Biochemist: The site on our target, the Tol-pal system-associated acyl-CoA thioesterase, sets a strand edge that needs hydrogen-bond partners beside aromatic rings that need cover. How can a nanobody satisfy both?

The target is: MTDPKSAESVLQVRVYYEDTDAGGVVFYANYLKFLERARTEWLRNLGVNQSNLAVSEQRLFVVRSLDMSYRKPARLDDLLTIRSRVTRLGRASIHFAQRAERDGELLAEGNIQVCCVDAIHMRPAELPADVRAKLEFIQE

The starting nanobody is: QLQLVESGGGLVQAGGSMRLSCAASGSISGKIYGWHRQAPGKQRELVAAIFTNGRMYDDSVKGRFTISRDNTKNTVYLQMNSLKVEDTAVYYCARLSLSTGKPEYWGQGTQVTVSS

Co-folded model of the target and the binder:
């Protein structure tokens, strides 16, 4: 659920057996999957469909860099709240701050830089104008 | 068969620095590696992980430890600064499965002892 006066997006994720080790604890790499899903749904809710962008605009979004802090494990059947905000827009990049929470308790957080690339040569390319406009509107 | 060999451990005074190395017998490019540690009587826990395009740190070491890699040397590093007695543990290098995200290969471990 997205706050209408901010860029913050919320995605709820239930932890399943496939996300955990034998002890019922989420492998830390699986947080990256939850965060990616949240970014994808955030963009979809703004009308940005990445499959369509690849076909119609020759543009893809790829993670350029990420820096994460892990605090506490998630466990089987936890309902996680993934909160995402856009913190900066560059010419060819979207910077996200993302948090994974359980009942208001911070479990992991990070900064993720997503780069817009030309789908043919996989080189940095300027954000499509309509995508930039949508992101700037929400950020204000 | 992939082999992971840790080195660089030893005794260090609190506040000191130490660098661990994990030499892989094959290419590390495109793979996910992590440093884990196990203190006596405790479970093995994440210290830091390095992905193709990013890093993750346990909060207790963020700002003090840096994970890095050199793809040309097939080596993953853990630079440890401002060491504390509670950092004392056996440190293990691991490669994670791309499909499951779980550790699938482990090194033998290297002891790090931080004295007050």
């Amino acid at each position: 659920m997205t706050d209408p006066k901010s860029a913050e997006s919320v995605l709820q994720v239930r932890v399943y057996y496939e996300d955990t080790d034998a002890g019922g604890v989420v492998f830390y790499a699986n947080y990256l999957k939850f965060l990616e899903r949240a970014r994808t749904e955030w963009l979809r809710n703004l009308g940005v469909n990445q499959s369509n962008l690849a076909v119609s605009e020759q543009r893809l979004f790829v993670v350029r860099s990420l820096d994460m802090s892990y605090r506490k494990p998630a466990r089987l059947d936890d309902l996680l709240t993934i909160r995402s905000r856009v913190t900066r827009l560059g010419r060819a990049s979207i910077h996200f701050a993302q948090r994974a929470e359980r009942d208001g308790e911070l479990l992991a957080e990070g900064n993720i830089q997503v780069c817009c690339v030309d789908a043919i040569h996989m080189r940095p390319a300027e954000l499509p104008a309509d995508v930039r406009a949508k992101l700037e509107f929400i950020q204000e | 068969q992939l082999q992971l060999v840790e080195s660089g451990g030893g005794l260090v005074q609190a506040g000191g620095s130490m660098r661990l190395s994990c030499a892989a017998s094959g290419s590390i490019s495109g793979k996910i590696y992590g440093w884990h540690r196990q203190a006596p009587g405790k479970q093995r826990e994440l210290v830091a992980a390095i992905f193709t395009n990013g890093r993750m740190y346990d909060d207790s070491v963020k700002g003090r430890f840096t994970i890095s890699r050199d793809n040309t040397k097939n080596t993953v590093y853990l630079q440890m600064n401002s060491l504390k007695v509670e950092d004392t543990a056996v440190y293990y290098c691991a490669r994670l499965s791309l499909s499951t995200g779980k550790p699938e290969y482990w090194g033998q471990g290297t002891q790090v002892t931080v004295s007050s």

Structural biologist: Initially, the binder's CDR2 pairs with the backbone of target Leu66, Met68 and Tyr70. Framework, CDR2 and CDR3 side chains surround target Tyr28, and CDR3 covers target Phe27. Numbering is sequential along each chain, without an antibody scheme. Every structure and outcome here is computed, and none is experimentally checked. Each trial alters the parent, the best design so far.

Biochemist: Does it help or hurt to put valine in place of binder Phe51, histidine in place of Asn53, isoleucine in place of Met56 and threonine in place of Gly101?

Structural biologist: It hurts predicted binding badly, so the parent stays. In the parent, Phe51 meets target Leu32, Asn53 bonds to the strand, Met56 lies against target Tyr28, Met68 and Tyr70, and Gly101 grazes target Phe27. The variant has no reliable placement, and no single change can be blamed.

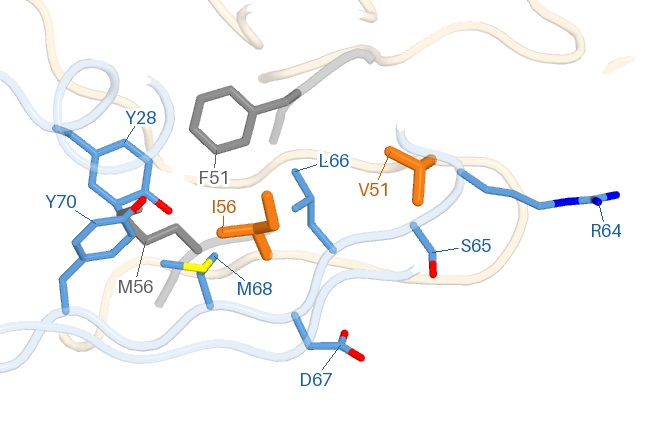
Isoleucine in place of Met56 and valine in place of Phe51, with old side chains gray, new ones orange and target residues, including Tyr28 and Met68, blue. Only one of the repeated predictions is pictured each time, with dashes for its possible hydrogen bonds; the text follows the consensus of the predictions, so the two can differ.

Biochemist: Is affinity better with arginine in place of Ser29, threonine in place of Ile32, serine in place of Leu96 and arginine in place of Lys102?

Structural biologist: Yes, predicted affinity is better, and this becomes the parent. In CDR3, Ser96 hydrogen-bonds to target Tyr28 where leucine only packed, while binder His36 loses its bond to that tyrosine. Thr32 now brushes the ring and binder Phe51 settles against it. Binder Thr100 gains a backbone hydrogen bond with target Asn30. Arg102 covers target Phe27 as lysine did, and position 29 has no lasting contact either way. A small polar partner may suit the tyrosine, but the changes share the credit.

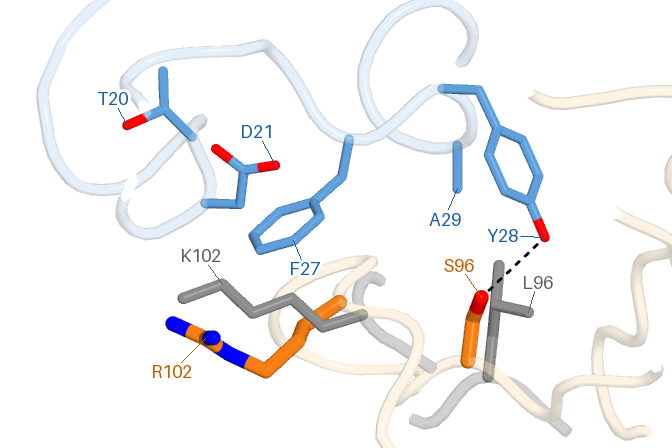
Arginine in place of Lys102 and serine in place of Leu96, near target Phe27 and Tyr28.

Biochemist: How would you categorise isoleucine in place of Arg55?

Structural biologist: Strongly affinity-reducing in the prediction. Both residues make the same backbone bonds from CDR2 to target Leu66 and Met68, so the contacts don't explain the loss.

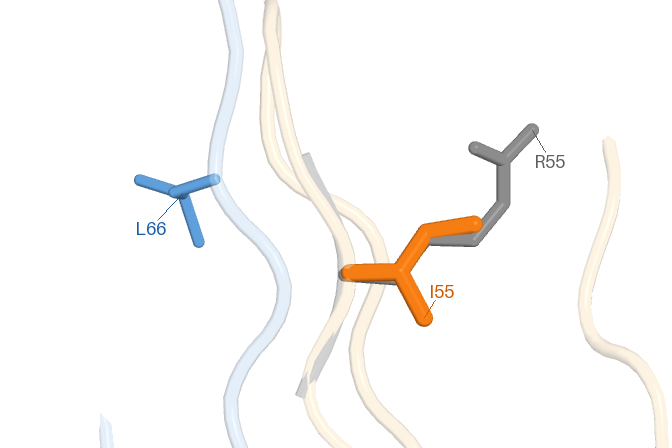
Isoleucine in place of Arg55, beside target Leu66.

Biochemist: Is it an improvement to have tryptophan in place of Phe51, leucine in place of Gly54, leucine in place of Ser99 and tyrosine in place of Arg102?

Structural biologist: No, it's a large predicted step backward, with no dependable pose. The parent's Phe51 fits among target Tyr28, Ala29, Leu32 and Leu66, and Gly54 skims that Leu66. Ser99 has a backbone hydrogen bond with target Lys33, and Arg102 rests on target Phe27. Added bulk may crowd the interface, though where is unclear.

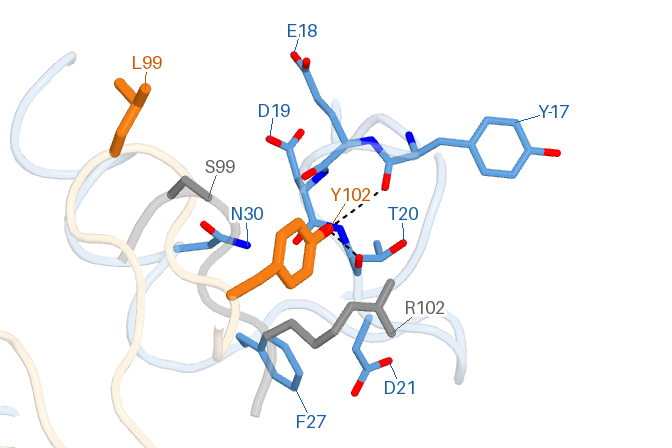
Tyrosine in place of Arg102 and leucine in place of Ser99, near target Phe27 and Asn30.

Biochemist: Does proline in place of Asn53 help or hurt?

Structural biologist: It hurts modelled binding greatly. Proline keeps the backbone bond with target Leu66 and touches target Val63 and Leu66, but cannot replace asparagine's hydrogen bond to the Val63 backbone. Binder Thr100 also loses its bond with target Asn30. Nonpolar contact seems a poor substitute for the amide.

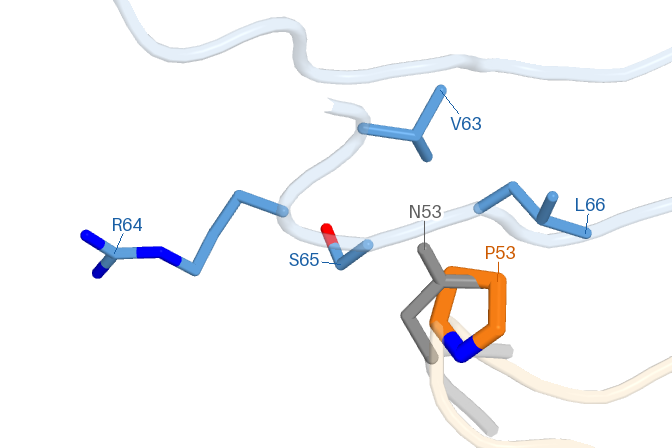
Proline in place of Asn53, alongside target Val63 to Leu66.

Biochemist: Does asparagine in place of Gly54 give better affinity than the parent has?

Structural biologist: No, much poorer predicted affinity, and the binder's position becomes uncertain. Glycine only skims target Leu66. This CDR2 turn may need its small size or backbone freedom.

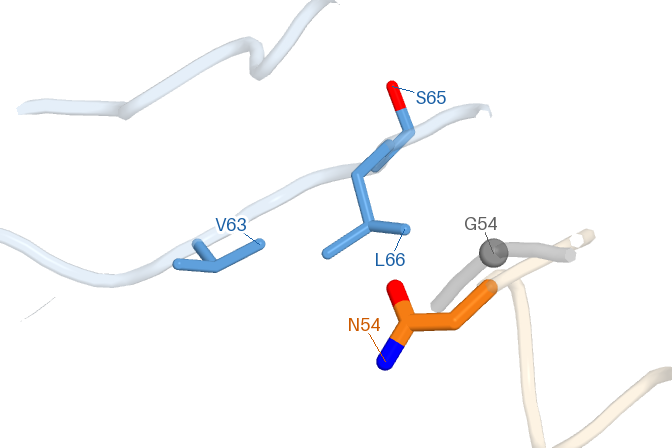
Asparagine in place of Gly54, near target Val63, Ser65 and Leu66.

Biochemist: Which category fits phenylalanine in place of Pro103?

Structural biologist: Sharply affinity-reducing, as computed. Proline sits against target Phe27, whereas the variant finds no convincing arrangement. Proline's compact, rigid ring probably shapes CDR3 as well as supplying contact.

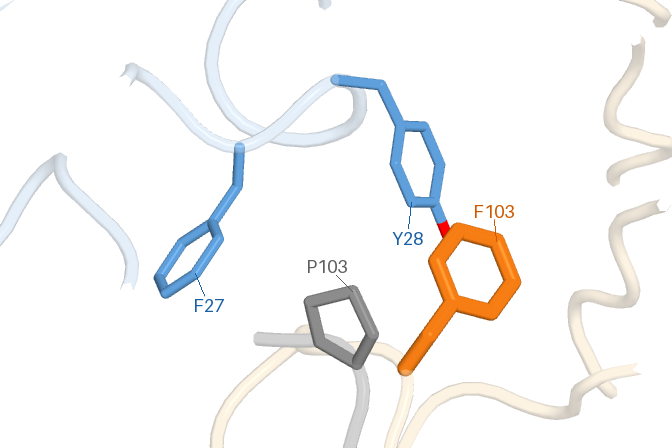
Phenylalanine in place of Pro103, near target Phe27 and Tyr28.

Biochemist: Is valine in place of Met56 an improvement?

Structural biologist: No, predicted binding takes a big step backward, leaving no trustworthy pose. Methionine reaches among target Tyr28, Met68 and Tyr70, a space that short, branched valine probably cannot fill.

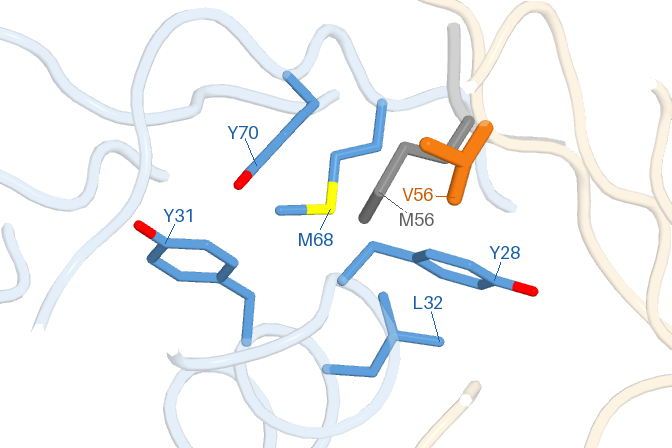
Valine in place of Met56, with target Tyr28, Met68 and Tyr70.

Biochemist: Take leucine in place of Gly34, threonine in place of Asn53, valine in place of Leu98 and isoleucine in place of Gly101. Do they help or hurt?

Structural biologist: They are predicted to hurt severely, and the new contacts can't be assigned. In the parent, Gly34 grazes target Tyr28, Leu98 grazes target Lys33, and Gly101 lies lightly against target Phe27 and the adjoining helix. Crowding at either glycine, or losing Asn53's bond to target Val63, could be responsible.

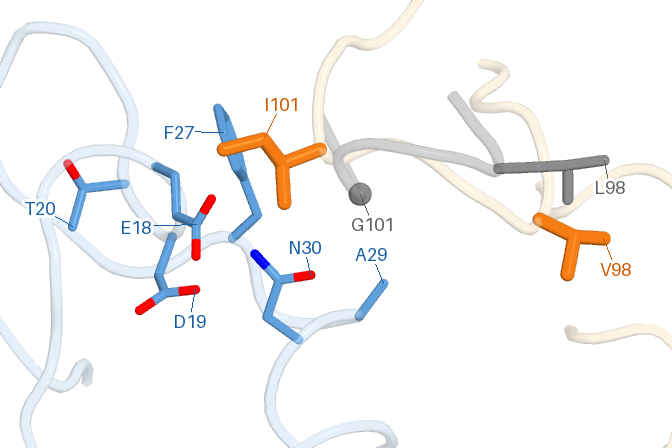
Isoleucine in place of Gly101 and valine in place of Leu98, overlaid on the parent's pose near target Phe27 and Asn30.

Biochemist: Is affinity better with glutamine in place of Met56?

Structural biologist: No, expected affinity is far poorer, with no settled pose. Glutamine has roughly methionine's reach, so length alone seems insufficient. Its amide is probably costly to bury among target Tyr28, Met68 and Tyr70.

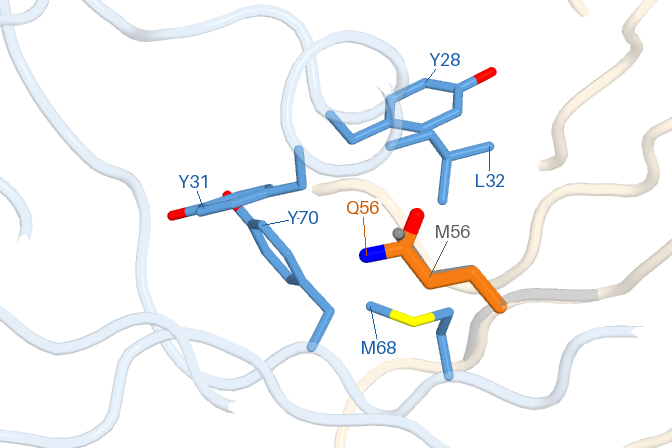
Glutamine in place of Met56, overlaid on the parent's pose near target Tyr28, Met68 and Tyr70.

Biochemist: How do you class tyrosine in place of Phe51, lysine in place of Gly54, asparagine in place of Thr100 and serine in place of Pro103?

Structural biologist: Heavily affinity-reducing by prediction, and the variant cannot be placed with confidence. It adds a hydroxyl to the ring facing target Leu32, puts a charge near target Leu66, alters the partner of target Asn30 and removes the proline against target Phe27. Polarity at nonpolar contacts may be the trouble, but the effects aren't separated.

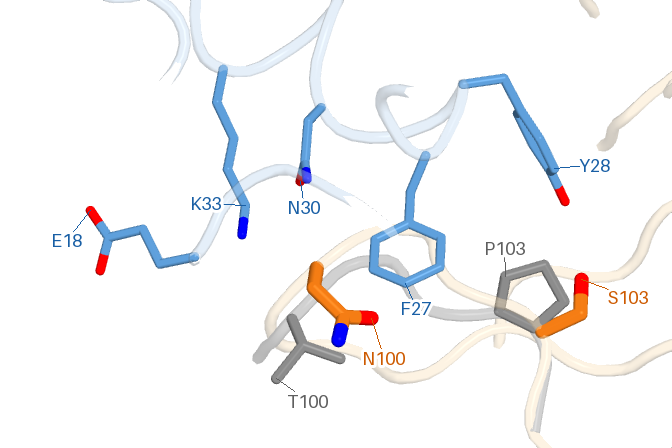
Asparagine in place of Thr100 and serine in place of Pro103, overlaid on the parent's pose near target Phe27 and Asn30.

Biochemist: Is lysine in place of Arg102 an improvement over the parent?

Structural biologist: Yes, a predicted improvement, and it becomes the parent. This restores the starting residue, suggesting that the earlier gain comes from arginine's companion changes. Both side chains lie against target Phe27, so the contacts leave the preference unexplained.

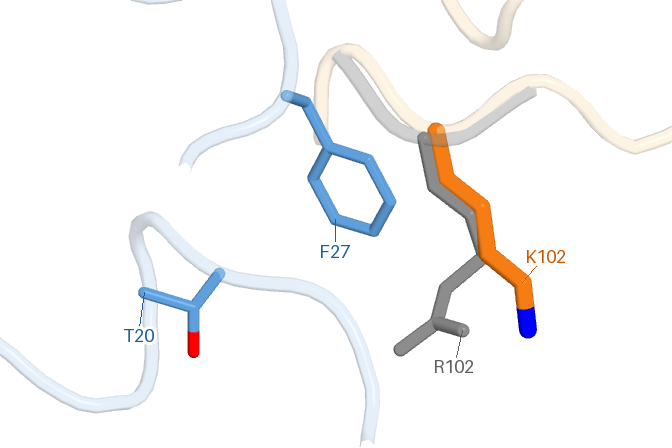
Lysine in place of Arg102, near target Thr20 and Phe27.

Biochemist: Does tyrosine in place of Asn53 help or hurt?

Structural biologist: It hurts computed binding a great deal. Tyrosine leans on target Val63 and Leu66 and preserves the backbone pairing, but the hydrogen bond to the Val63 backbone disappears. As with proline, packing apparently fails to compensate.

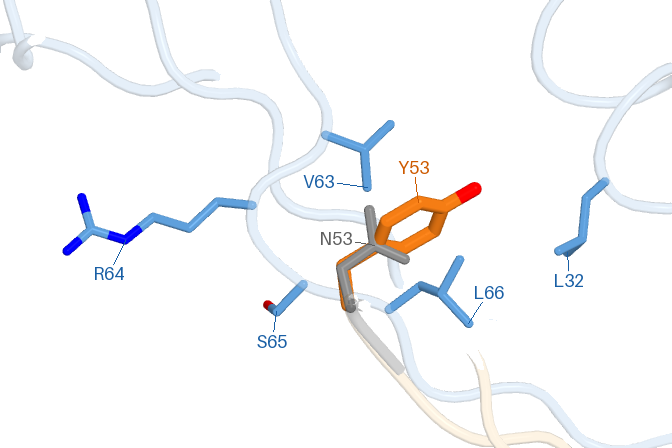
Tyrosine in place of Asn53, with target Leu32, Val63 and Leu66.

Biochemist: Does glycine in place of Asn53 give better affinity?

Structural biologist: No, modelled affinity is much poorer, without a clear pose. Glycine has no side chain to bond to target Val63 and may loosen the turn. Excess bulk therefore seems unlikely to explain every loss at this position.

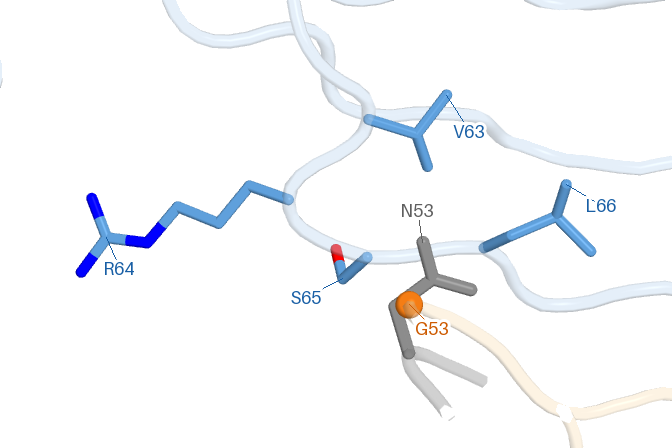
Glycine in place of Asn53, alongside target Val63 to Leu66.

Biochemist: How would you categorise glutamate in place of Met56?

Structural biologist: Strongly affinity-reducing in the prediction, with no reliable placement. Methionine's niche among target Tyr28, Met68 and Tyr70 would have to accept a carboxylate, which probably pays dearly for leaving water.

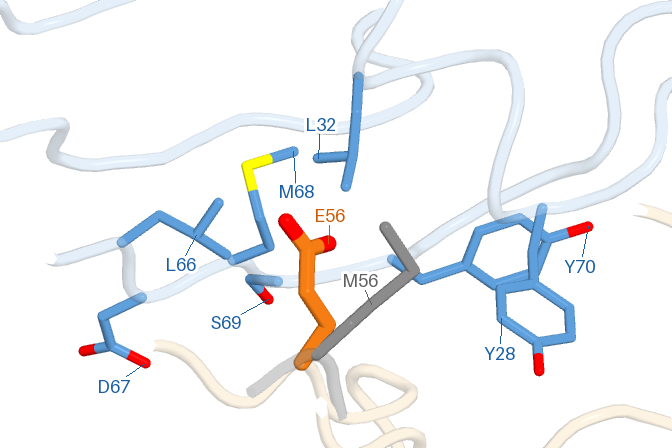
Glutamate in place of Met56, overlaid on the parent's pose near target Tyr28, Met68 and Tyr70.

Biochemist: Which design is best overall?

Structural biologist: The parent with lysine restored: QLQLVESGGGLVQAGGSMRLSCAASGSIRGKTYGWHRQAPGKQRELVAAIFTNGRMYDDSVKGRFTISRDNTKNTVYLQMNSLKVEDTAVYYCARSSLSTGKPEYWGQGTQVTVSS

It carries arginine in place of Ser29, threonine in place of Ile32 and serine in place of Leu96. Its predicted binding is far better than the starting design's, and its interface is modelled with confidence.

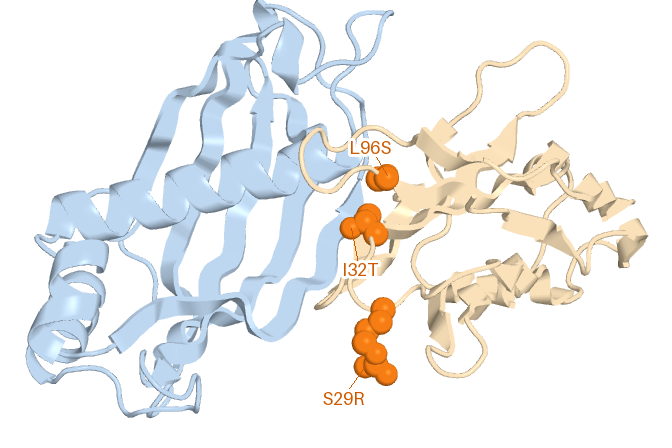
The whole final complex, with the target pale blue, the binder pale orange and side chains that differ from the start as orange spheres.

Biochemist: So what does this target want from a binder?

Structural biologist: The predictions favor backbone pairing from binder positions 53, 55, 57 and 59 to target Leu66, Met68 and Tyr70. Binder Asn53 adds an amide bonded to the backbone of target Val63, while binder Asp59 and Lys62 form salt bridges with target Arg71 and Asp67, respectively. Arginine is preferred to isoleucine at binder position 55, for unclear reasons.

Around target Tyr28, they favor the binder's long, nonpolar Met56 and aromatic Phe51, with small, polar Thr32 and Ser96, although only Met56 is tested alone. Against target Phe27, they favor binder Lys102 and Pro103.

In the binder, they argue against shortening Met56 or making it polar, giving up Asn53's amide, adding a side chain at Gly54, or putting a large aromatic in place of Pro103.